The target is a MATH domain-containing protein from the spider Araneus ventricosus, or possibly one domain of it: MAATASNDCRRKANFTFIWTIENGSFLLVSSFLKSPTLIAKSMEKSNWSLKVDSVFRTKTLDLLLSREEDNGPDNIEIEFELSIFDTDGSPLGMTAGKETCTSSHHYWLRLYQDTDVIFFRRRGKFLPNDTFTVGCRMWRT

The starting binder is a nanobody, numbered sequentially along its chain and not by an antibody scheme: QVQLVESGGGLVQVGGSLRLSCVVSGSNFEGDLLGWYRQAPGKRREMVADILPSGRIFYAGSVKGRFTISRDNAKKTSYLQMNNVKPEDTGVYYCRLFDGSQYWGQGTQVTVSS

Modelled complex:
Amino acid sequence: MAATASNDCRRKANFTFIWTIENGSFLLVSSFLKSPTLIAKSMEKSNWSLKVDSVFRTKTLDLLLSREEDNGPDNIEIEFELSIFDTDGSPLGMTAGKETCTSSHHYWLRLYQDTDVIFFRRRGKFLPNDTFTVGCRMWRT
Amino acid sequence: QVQLVESGGGLVQVGGSLRLSCVVSGSNFEGDLLGWYRQAPGKRREMVADILPSGRIFYAGSVKGRFTISRDNAKKTSYLQMNNVKPEDTGVYYCRLFDGSQYWGQGTQVTVSS
């Protein structure tokens, strides 16, 4: 029996979004941040943003993928991947999902449940030069 | 084991009010994202409301101004207050908890009659 090594086919994303957050250590102190709103021309010119909601007391950091007000269709079905990147652009963690998005709809993903890892134990990996870099890849389905 | 139990569903007249409850066990709760989703016959399950650990709240456009989500961390309970209900609010309402994994309740039926 011939064993063939194959990589999963990497699908080209319809939309890719990278957001670098300066002064990333500020996220330790309960923060809500919103990225610029980007227009996804490949997804019926829908409007998207990323949001970060961190809470010191619960040690949680959530990344929200949000569809903002736009003139696109009422429903957009997507697959997405959310990633945190290290100093060399390699992903440190990723989560993925599939959702049907309406205007003003939010999809949340817990990037890490223990922010002590991000801010203390592995700070050099997650906060190089005090920056926190996240990315989102989306596919119209 | 994380368990979510919805209650409070039933028959309600157009323009009326109903309050749904979701009691959660087996989780820390306070650090979890809580939500309510609904599914009408023949339709996809859709988001109704989310409440984050921070207390930030997001609503579907179709329910904004009429529905209110809240949480009581001491009772590990999520609530959905449904006011001024419409026929299109009919469906099975599911409680959702997200702690990095997602968990769903069994659902509670809401039927809006004219």
């Amino acid at each position: 029996m011939a064993a063939t090594a194959s990589n999963d086919c990497r699908r080209k994303a319809n939309f890719t979004f990278i957001w670098t957050i300066e002064n990333g250590s500020f996220l330790l102190v309960s923060s809500f941040l919103k990225s610029p709103t980007l227009i996804a021309k490949s997804m019926e010119k829908s409007n998207w943003s990323l949001k970060v909601d961190s809470v010191f007391r619960t040690k949680t950091l959530d990344l929200l993928l949000s569809r903002e007000e736009d003139n696109g269709p009422d429903n957009i079905e997507i697959e997405f991947e959310l990633s945190i990147f290290d100093t060399d652009g390699s992903p440190l963690g990723m989560t993925a999902g599939k959702e049907t998005c309406t205007s003003s709809h939010h999809y949340w993903l817990r990037l890490y449940q223990d922010t002590d890892v991000i801010f203390f134990r592995r700070r050099g990996k997650f906060l190089p030069n005090d920056t926190f870099t996240v990315g989102c890849r989306m596919w119209r389905t | 084991q994380v368990q979510l139990v919805e209650s409070g569903g039933g028959l309600v007249q157009v323009g009326g009010s109903l309050r749904l409850s979701c009691v959660v066990s087996g989780s820390n709760f306070e650090g979890d994202l809580l939500g309510w989703y609904r599914q009408a016959p023949g339709k996809r399950r859709e988001m109704v409301a989310d409440i984050l650990p921070s207390g930030r709240i997001f609503y579907a456009g179709s329910v904004k101004g009429r529905f209110t989500i809240s949480r009581d961390n001491a009772k590990k309970t999520s609530y959905l207050q449904m006011n001024n209900v419409k026929p299109e609010d009919t469906g099975v309402y599911y409680c959702r908890l997200f702690d990095g994994s997602q968990y769903w309740g069994q659902g509670t039926q809401v039927t809006v009659s004219s």

The site lies mostly on β-strands of the target. It offers aromatic and aliphatic side chains (F32, V55, L64, H106, W108, L109) interspersed with charged ones (K51, D53, D62, R110), and a helical stretch adds R57 and T58. At the start, the binder's CDR1 meets target R57, T58, W108 and R110, its CDR2 reaches F32, D53, L64, H106 and W108, and its CDR3 lies against W108, L109 and R110. All structures here are models, and every gain, loss or tie in binding is computed, not measured. Each variant is compared with the current lead, initially the starting nanobody.

## L52R in CDR2

Binder L52 packs against target D53, and L52R replaces it with a long, positively charged side chain. The variant is a poorer predicted binder and is set aside.

The model gives no reliable pose, so the arginine's contacts cannot be described. A nearby aspartate might seem to invite a salt bridge, but target F32, L64 and W108 are also in the neighborhood, and a charged group may be hard to accommodate among them.

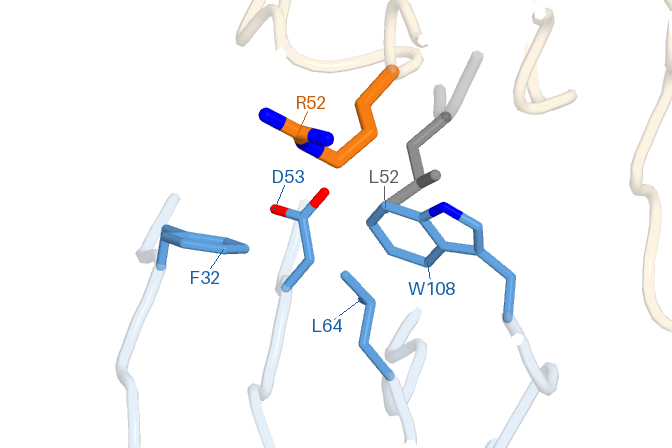
L52R near target F32, D53, L64 and W108, with the old side chain in gray, the new one in orange and target residues in blue. In every panel, a dashed line is a polar contact in that particular model; the description keeps to bonds found in a majority of the models.

## R56V in CDR2

Binder R56 rests on the ring of target F32. R56V substitutes a short, branched hydrocarbon. The modelled interface improves, and this variant becomes the current lead.

The valine keeps the contact with target F32. Around it, binder L52 now reaches F32 too and binder S54 gains a backbone hydrogen bond to target D53, while binder F58 loses touch with target L64. Valine probably covers the ring without the cost of restraining a flexible, charged side chain, and may let the loop settle closer.

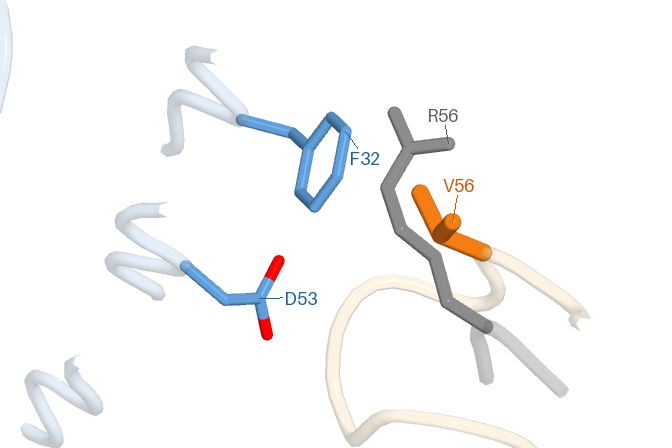
R56V beside target F32 and D53.

## G31A in CDR1

In the current lead, binder G31 only grazes target T58 and T60. G31A adds a methyl group. Predicted binding is essentially unchanged, and glycine stays.

The alanine packs against target T58 and makes a backbone hydrogen bond to target R110, a bond that glycine also makes in the starting design. Elsewhere, binder R44 loses a hydrogen bond to target T100, and binder S54 loses its backbone bond to target D53. The small gains and losses may cancel.

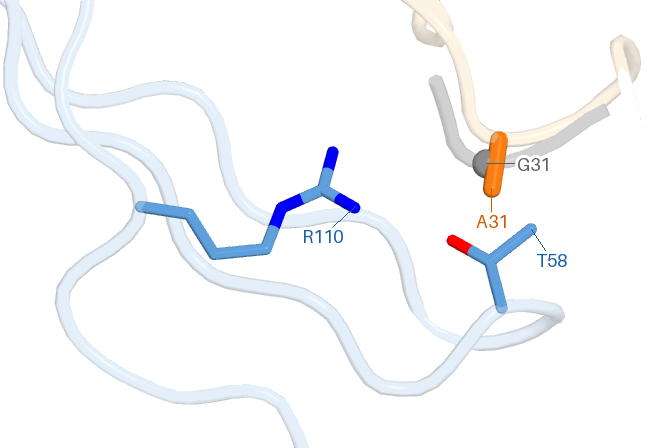
G31A with target T58 and R110.

## P53H in CDR2

Binder P53 sits at the fringe of target D53, V55 and D62, making little contact. P53H exchanges it for a larger, polar ring. The variant comes out behind in the prediction and is dropped.

The histidine makes a backbone hydrogen bond to target D53, packs against V55, T58 and T60, and hydrogen-bonds to those threonines. Binder E30 loses its packing on target T58. The richer contacts do not account for the result, though the ring may crowd the site or give up more in hydration than it recovers.

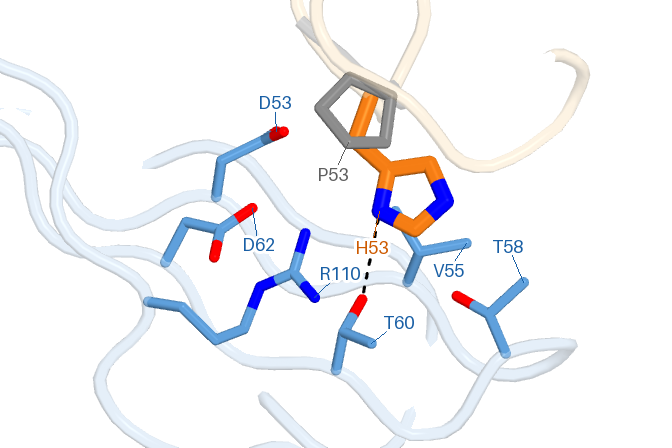
P53H among target D53, V55, T58, T60, D62 and R110.

## R96S in CDR3

Binder R96 lies against target W108, and R96S cuts it back to a small hydroxyl-bearing side chain. The prediction shows no clear difference in binding, so the current lead stands.

The serine has no lasting contact with the target. Arginine against tryptophan can be a valuable cation–π pairing, but this particular contact appears dispensable, perhaps because other binder residues also cover the indole ring.

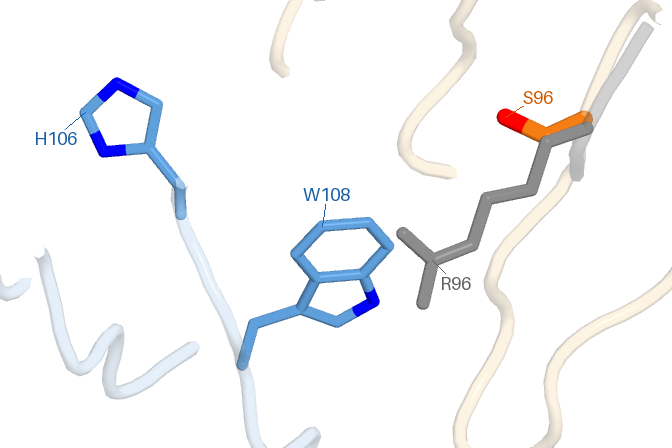
R96S near target H106 and W108.

## L34E in CDR1

Binder L34 makes no persistent contact with the target. L34E puts a negative charge in its place. The variant is predicted to bind about as well as the current lead and is not carried forward.

The glutamate does not engage the target either, which probably explains the tie. In nanobodies this position usually points into the domain's core, so a neutral result at the interface says little about whether the fold would tolerate the charge.

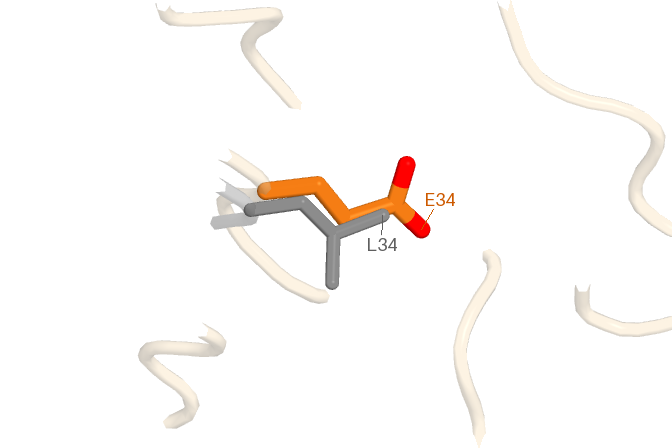
L34E, with no target residue close enough to be drawn.

## R96M in CDR3

R96M replaces the binder arginine that packs on target W108 with a long but uncharged side chain. Predicted binding stays about level, and arginine is retained.

The methionine only brushes target W108. Binder D32 gains a salt bridge with target R110, while binder L52 loses contact with target L64. Taken with the serine variant, this suggests that neither charge nor length at position 96 matters much to the modelled interface.

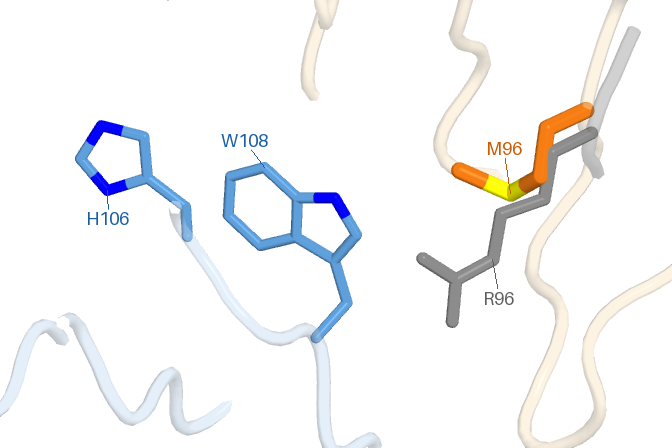
R96M near target H106 and W108.

## L52M in CDR2

In the current lead, binder L52 packs against target F32, D53 and L64. L52M keeps the position hydrophobic but removes the branch. The variant is predicted to bind worse, and leucine remains.

The methionine still touches target D53 but trades F32 and L64 for W108, and binder R44 loses its hydrogen bond to target T100. Hydrophobicity alone is evidently not enough. Leucine's forked end probably spans F32 and L64 in a way that a linear chain does not.

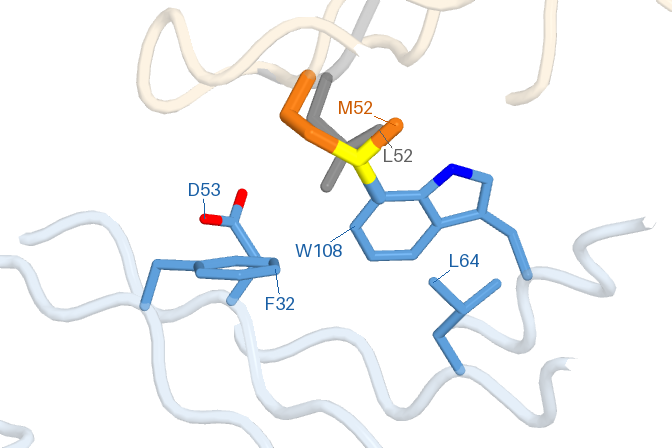
L52M among target F32, D53, L64 and W108.

## G35W in CDR1

Binder G35 has no stable contact with the target. G35W introduces the largest side chain where there was none. The modelled interface deteriorates, and the mutation is discarded.

The new tryptophan does pack against target W108, but binder R44 loses both its packing and its hydrogen bond with target T100. The added bulk may prop the surfaces apart or tilt the nanobody, costing more than the aromatic contact returns.

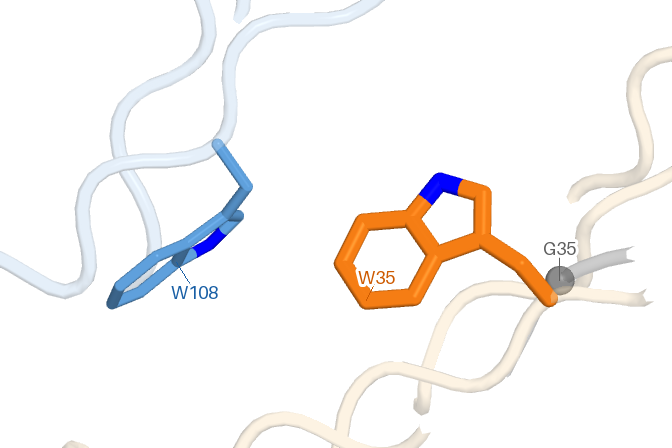
G35W beside target W108.

## P53V in CDR2

Binder P53 still makes only glancing contact with target D53, V55 and D62. P53V replaces it with a nonpolar residue of similar size. Predicted binding is improved, and the current lead now carries R56V+P53V.

The valine makes a backbone hydrogen bond to target D53 and packs against V55 and T58, while binder E30 loses its packing on T58. Unlike proline, valine has a backbone NH to donate. Histidine also gains the bond and also displaces the E30 contact, yet fares worse, so the difference probably lies in the side chain. A compact, nonpolar group seems to suit the methyl-bearing surface of target V55 and T58.

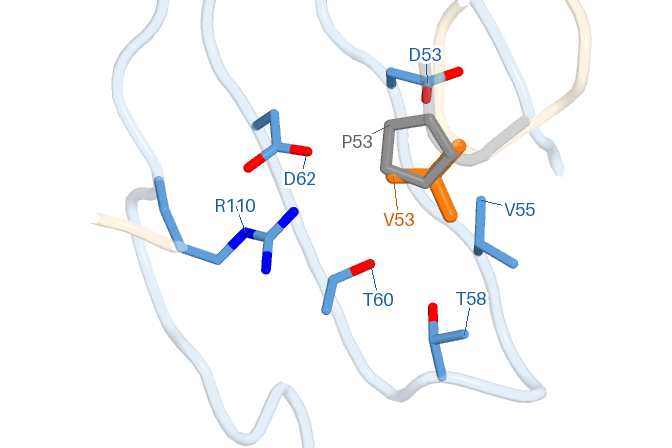
P53V among target D53, V55, T58, T60, D62 and R110.

## D50F in CDR2

Binder D50 packs against target W108. D50F swaps the small acid for an aromatic ring. The variant is a far poorer predicted binder and is not kept.

The phenylalanine does not stack on target W108, and it holds no consistent target contact at all. The ring may be too large for the space and forced to turn away, or the aspartate may help to organize the binder's own surface. The contacts alone do not explain so large a loss.

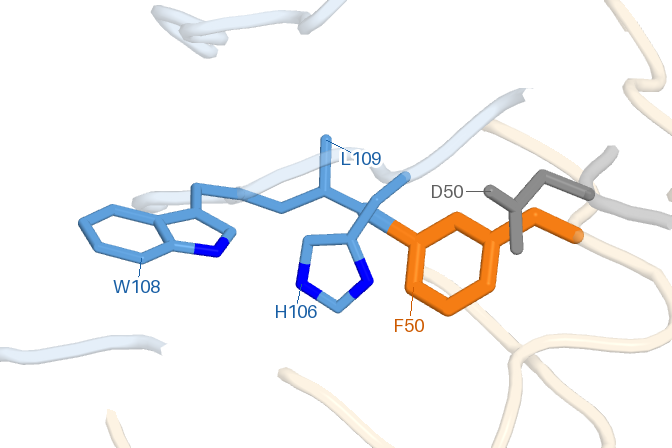
D50F near target H106, W108 and L109.

## L52I in CDR2

L52I moves the branch of binder L52, which touches target F32, D53 and L64, one carbon closer to the backbone. The variant comes out far behind in the prediction, so leucine is kept.

The isoleucine retains target F32 and D53 but not L64. Binder D50 gains packing and a hydrogen bond with target H106, evidently without compensating. Since leucine and isoleucine are isomers, shape is the likely cause. Methionine also misses target L64, and with arginine included, every replacement tried here lowers predicted binding.

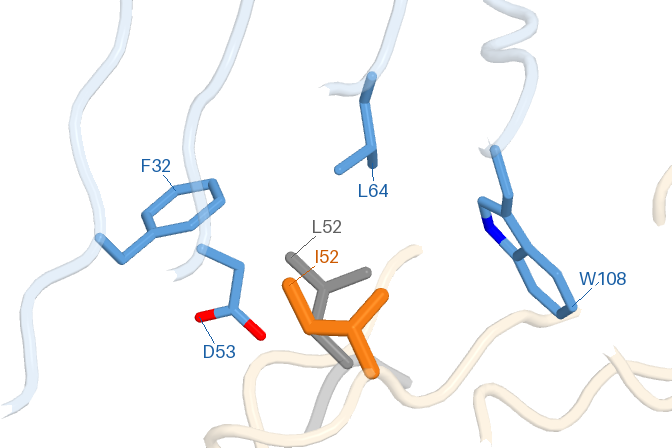
L52I among target F32, D53, L64 and W108.

## F58V in CDR2

Binder F58 spreads across target F32, K51 and H106. F58V shrinks the ring to a small aliphatic group. Predicted binding is sharply reduced, and the current lead is unchanged.

The valine reaches only target H106. Binder L52 picks up target W108, but binder V53 loses its backbone hydrogen bond to target D53. The broad ring probably bridges target residues that valine cannot reach together, and its removal seems to shift the rest of CDR2.

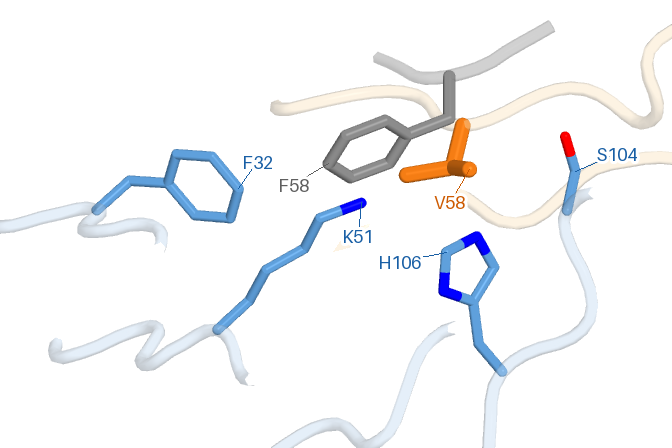
F58V near target F32, K51, S104 and H106.

## L33I in CDR1

Binder L33 packs against target W108, and L33I replaces it with its β-branched isomer. The variant is a better predicted binder and takes over as the current lead, carrying R56V+P53V+L33I.

The isoleucine keeps target W108 and also packs against target D62. Branching nearer the backbone probably fills space that leucine leaves open. The same exchange is very costly in the prediction at binder position 52, which shows how much a conservative mutation depends on its surroundings.

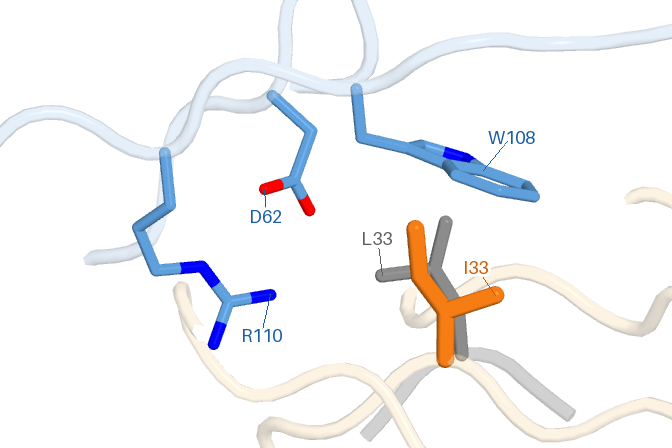
L33I with target D62, W108 and R110.

## G100Y in CDR3

Binder G100 makes marginal contact with target R110. G100Y adds a large aromatic side chain to the loop. The variant is predicted to bind worse, and glycine is retained.

The tyrosine packs against target Y112, outside the main site, while binder I33 loses target D62. Reaching this peripheral contact may pull the binder from its central fit. The loop may also need glycine's freedom to turn.

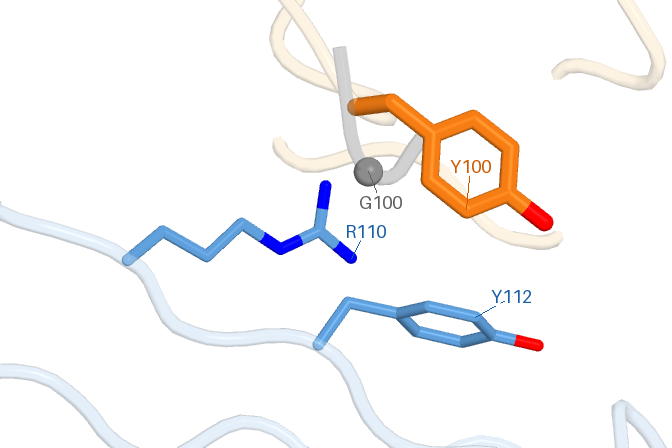
G100Y near target R110 and Y112.

## S54N in CDR2

Binder S54 hydrogen-bonds to target D53 through both backbone and side chain. S54N replaces the hydroxyl with a longer amide. The modelled interface deteriorates markedly, and serine stays.

No dependable pose emerges, so any explanation is tentative. Serine's short side chain can hold a carboxylate close to the loop backbone. Asparagine is also a hydrogen-bond donor, but probably cannot reproduce that tight geometry.

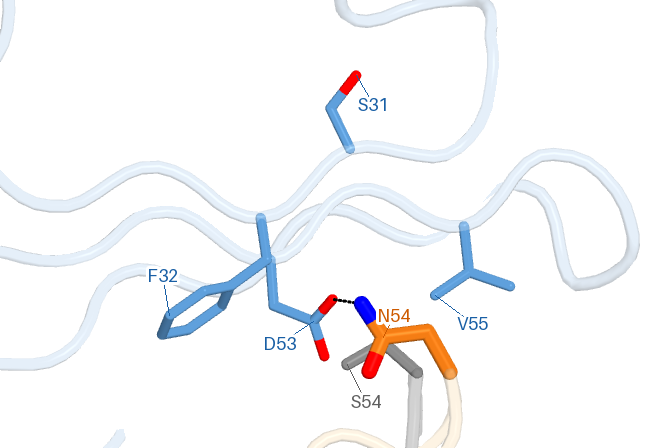
S54N near target S31, F32, D53 and V55.

## The resulting design and what the target favors

The best design overall carries L33I+P53V+R56V. It is predicted to bind far better than the starting nanobody, and its interface is modelled with confidence: QVQLVESGGGLVQVGGSLRLSCVVSGSNFEGDILGWYRQAPGKRREMVADILVSGVIFYAGSVKGRFTISRDNAKKTSYLQMNNVKPEDTGVYYCRLFDGSQYWGQGTQVTVSS

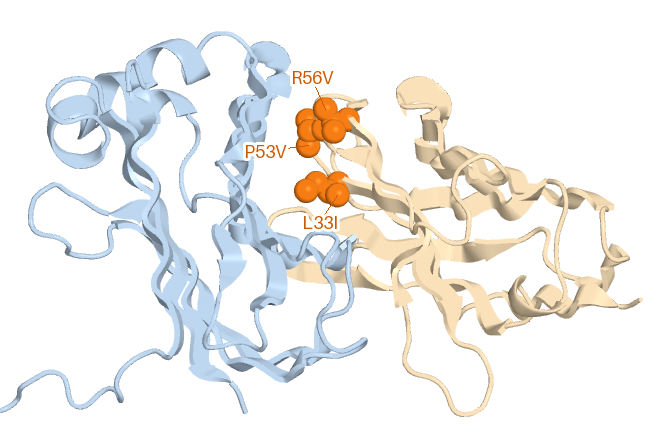
The whole final complex, with the target in pale blue, the binder in pale orange and the side chains that differ from the start as orange spheres.

The predictions favor an interface built around a closely fitted CDR2. Target F32 is best covered by nonpolar binder residues of particular shapes: leucine at 52, which also reaches target L64, a compact valine at 56, and a broad aromatic ring at 58, which extends to target K51 and H106. Target D53 is best met by hydrogen bonds from the loop backbone and a short serine at 54. A small nonpolar residue with a free backbone NH at 53 joins this network and packs on target V55 and T58.

Beside this patch, the models prefer isoleucine at binder position 33, against target D62 and W108, and aspartate over phenylalanine at 50. Binder F98 on target W108, L109 and R110, and the salt bridge from binder E30 to target R57, appear in both the starting and final models, although no variant tests them. Binder positions 31, 34 and 96 are indifferent to the mutations tried.

The predictions argue against large rings at binder positions 35, 50, 53 and 100, against charge or altered branching at 52, against lengthening 54 and against shrinking 58. Throughout, they favor side chains that fit the existing space over larger ones that add contacts but disturb their neighbors.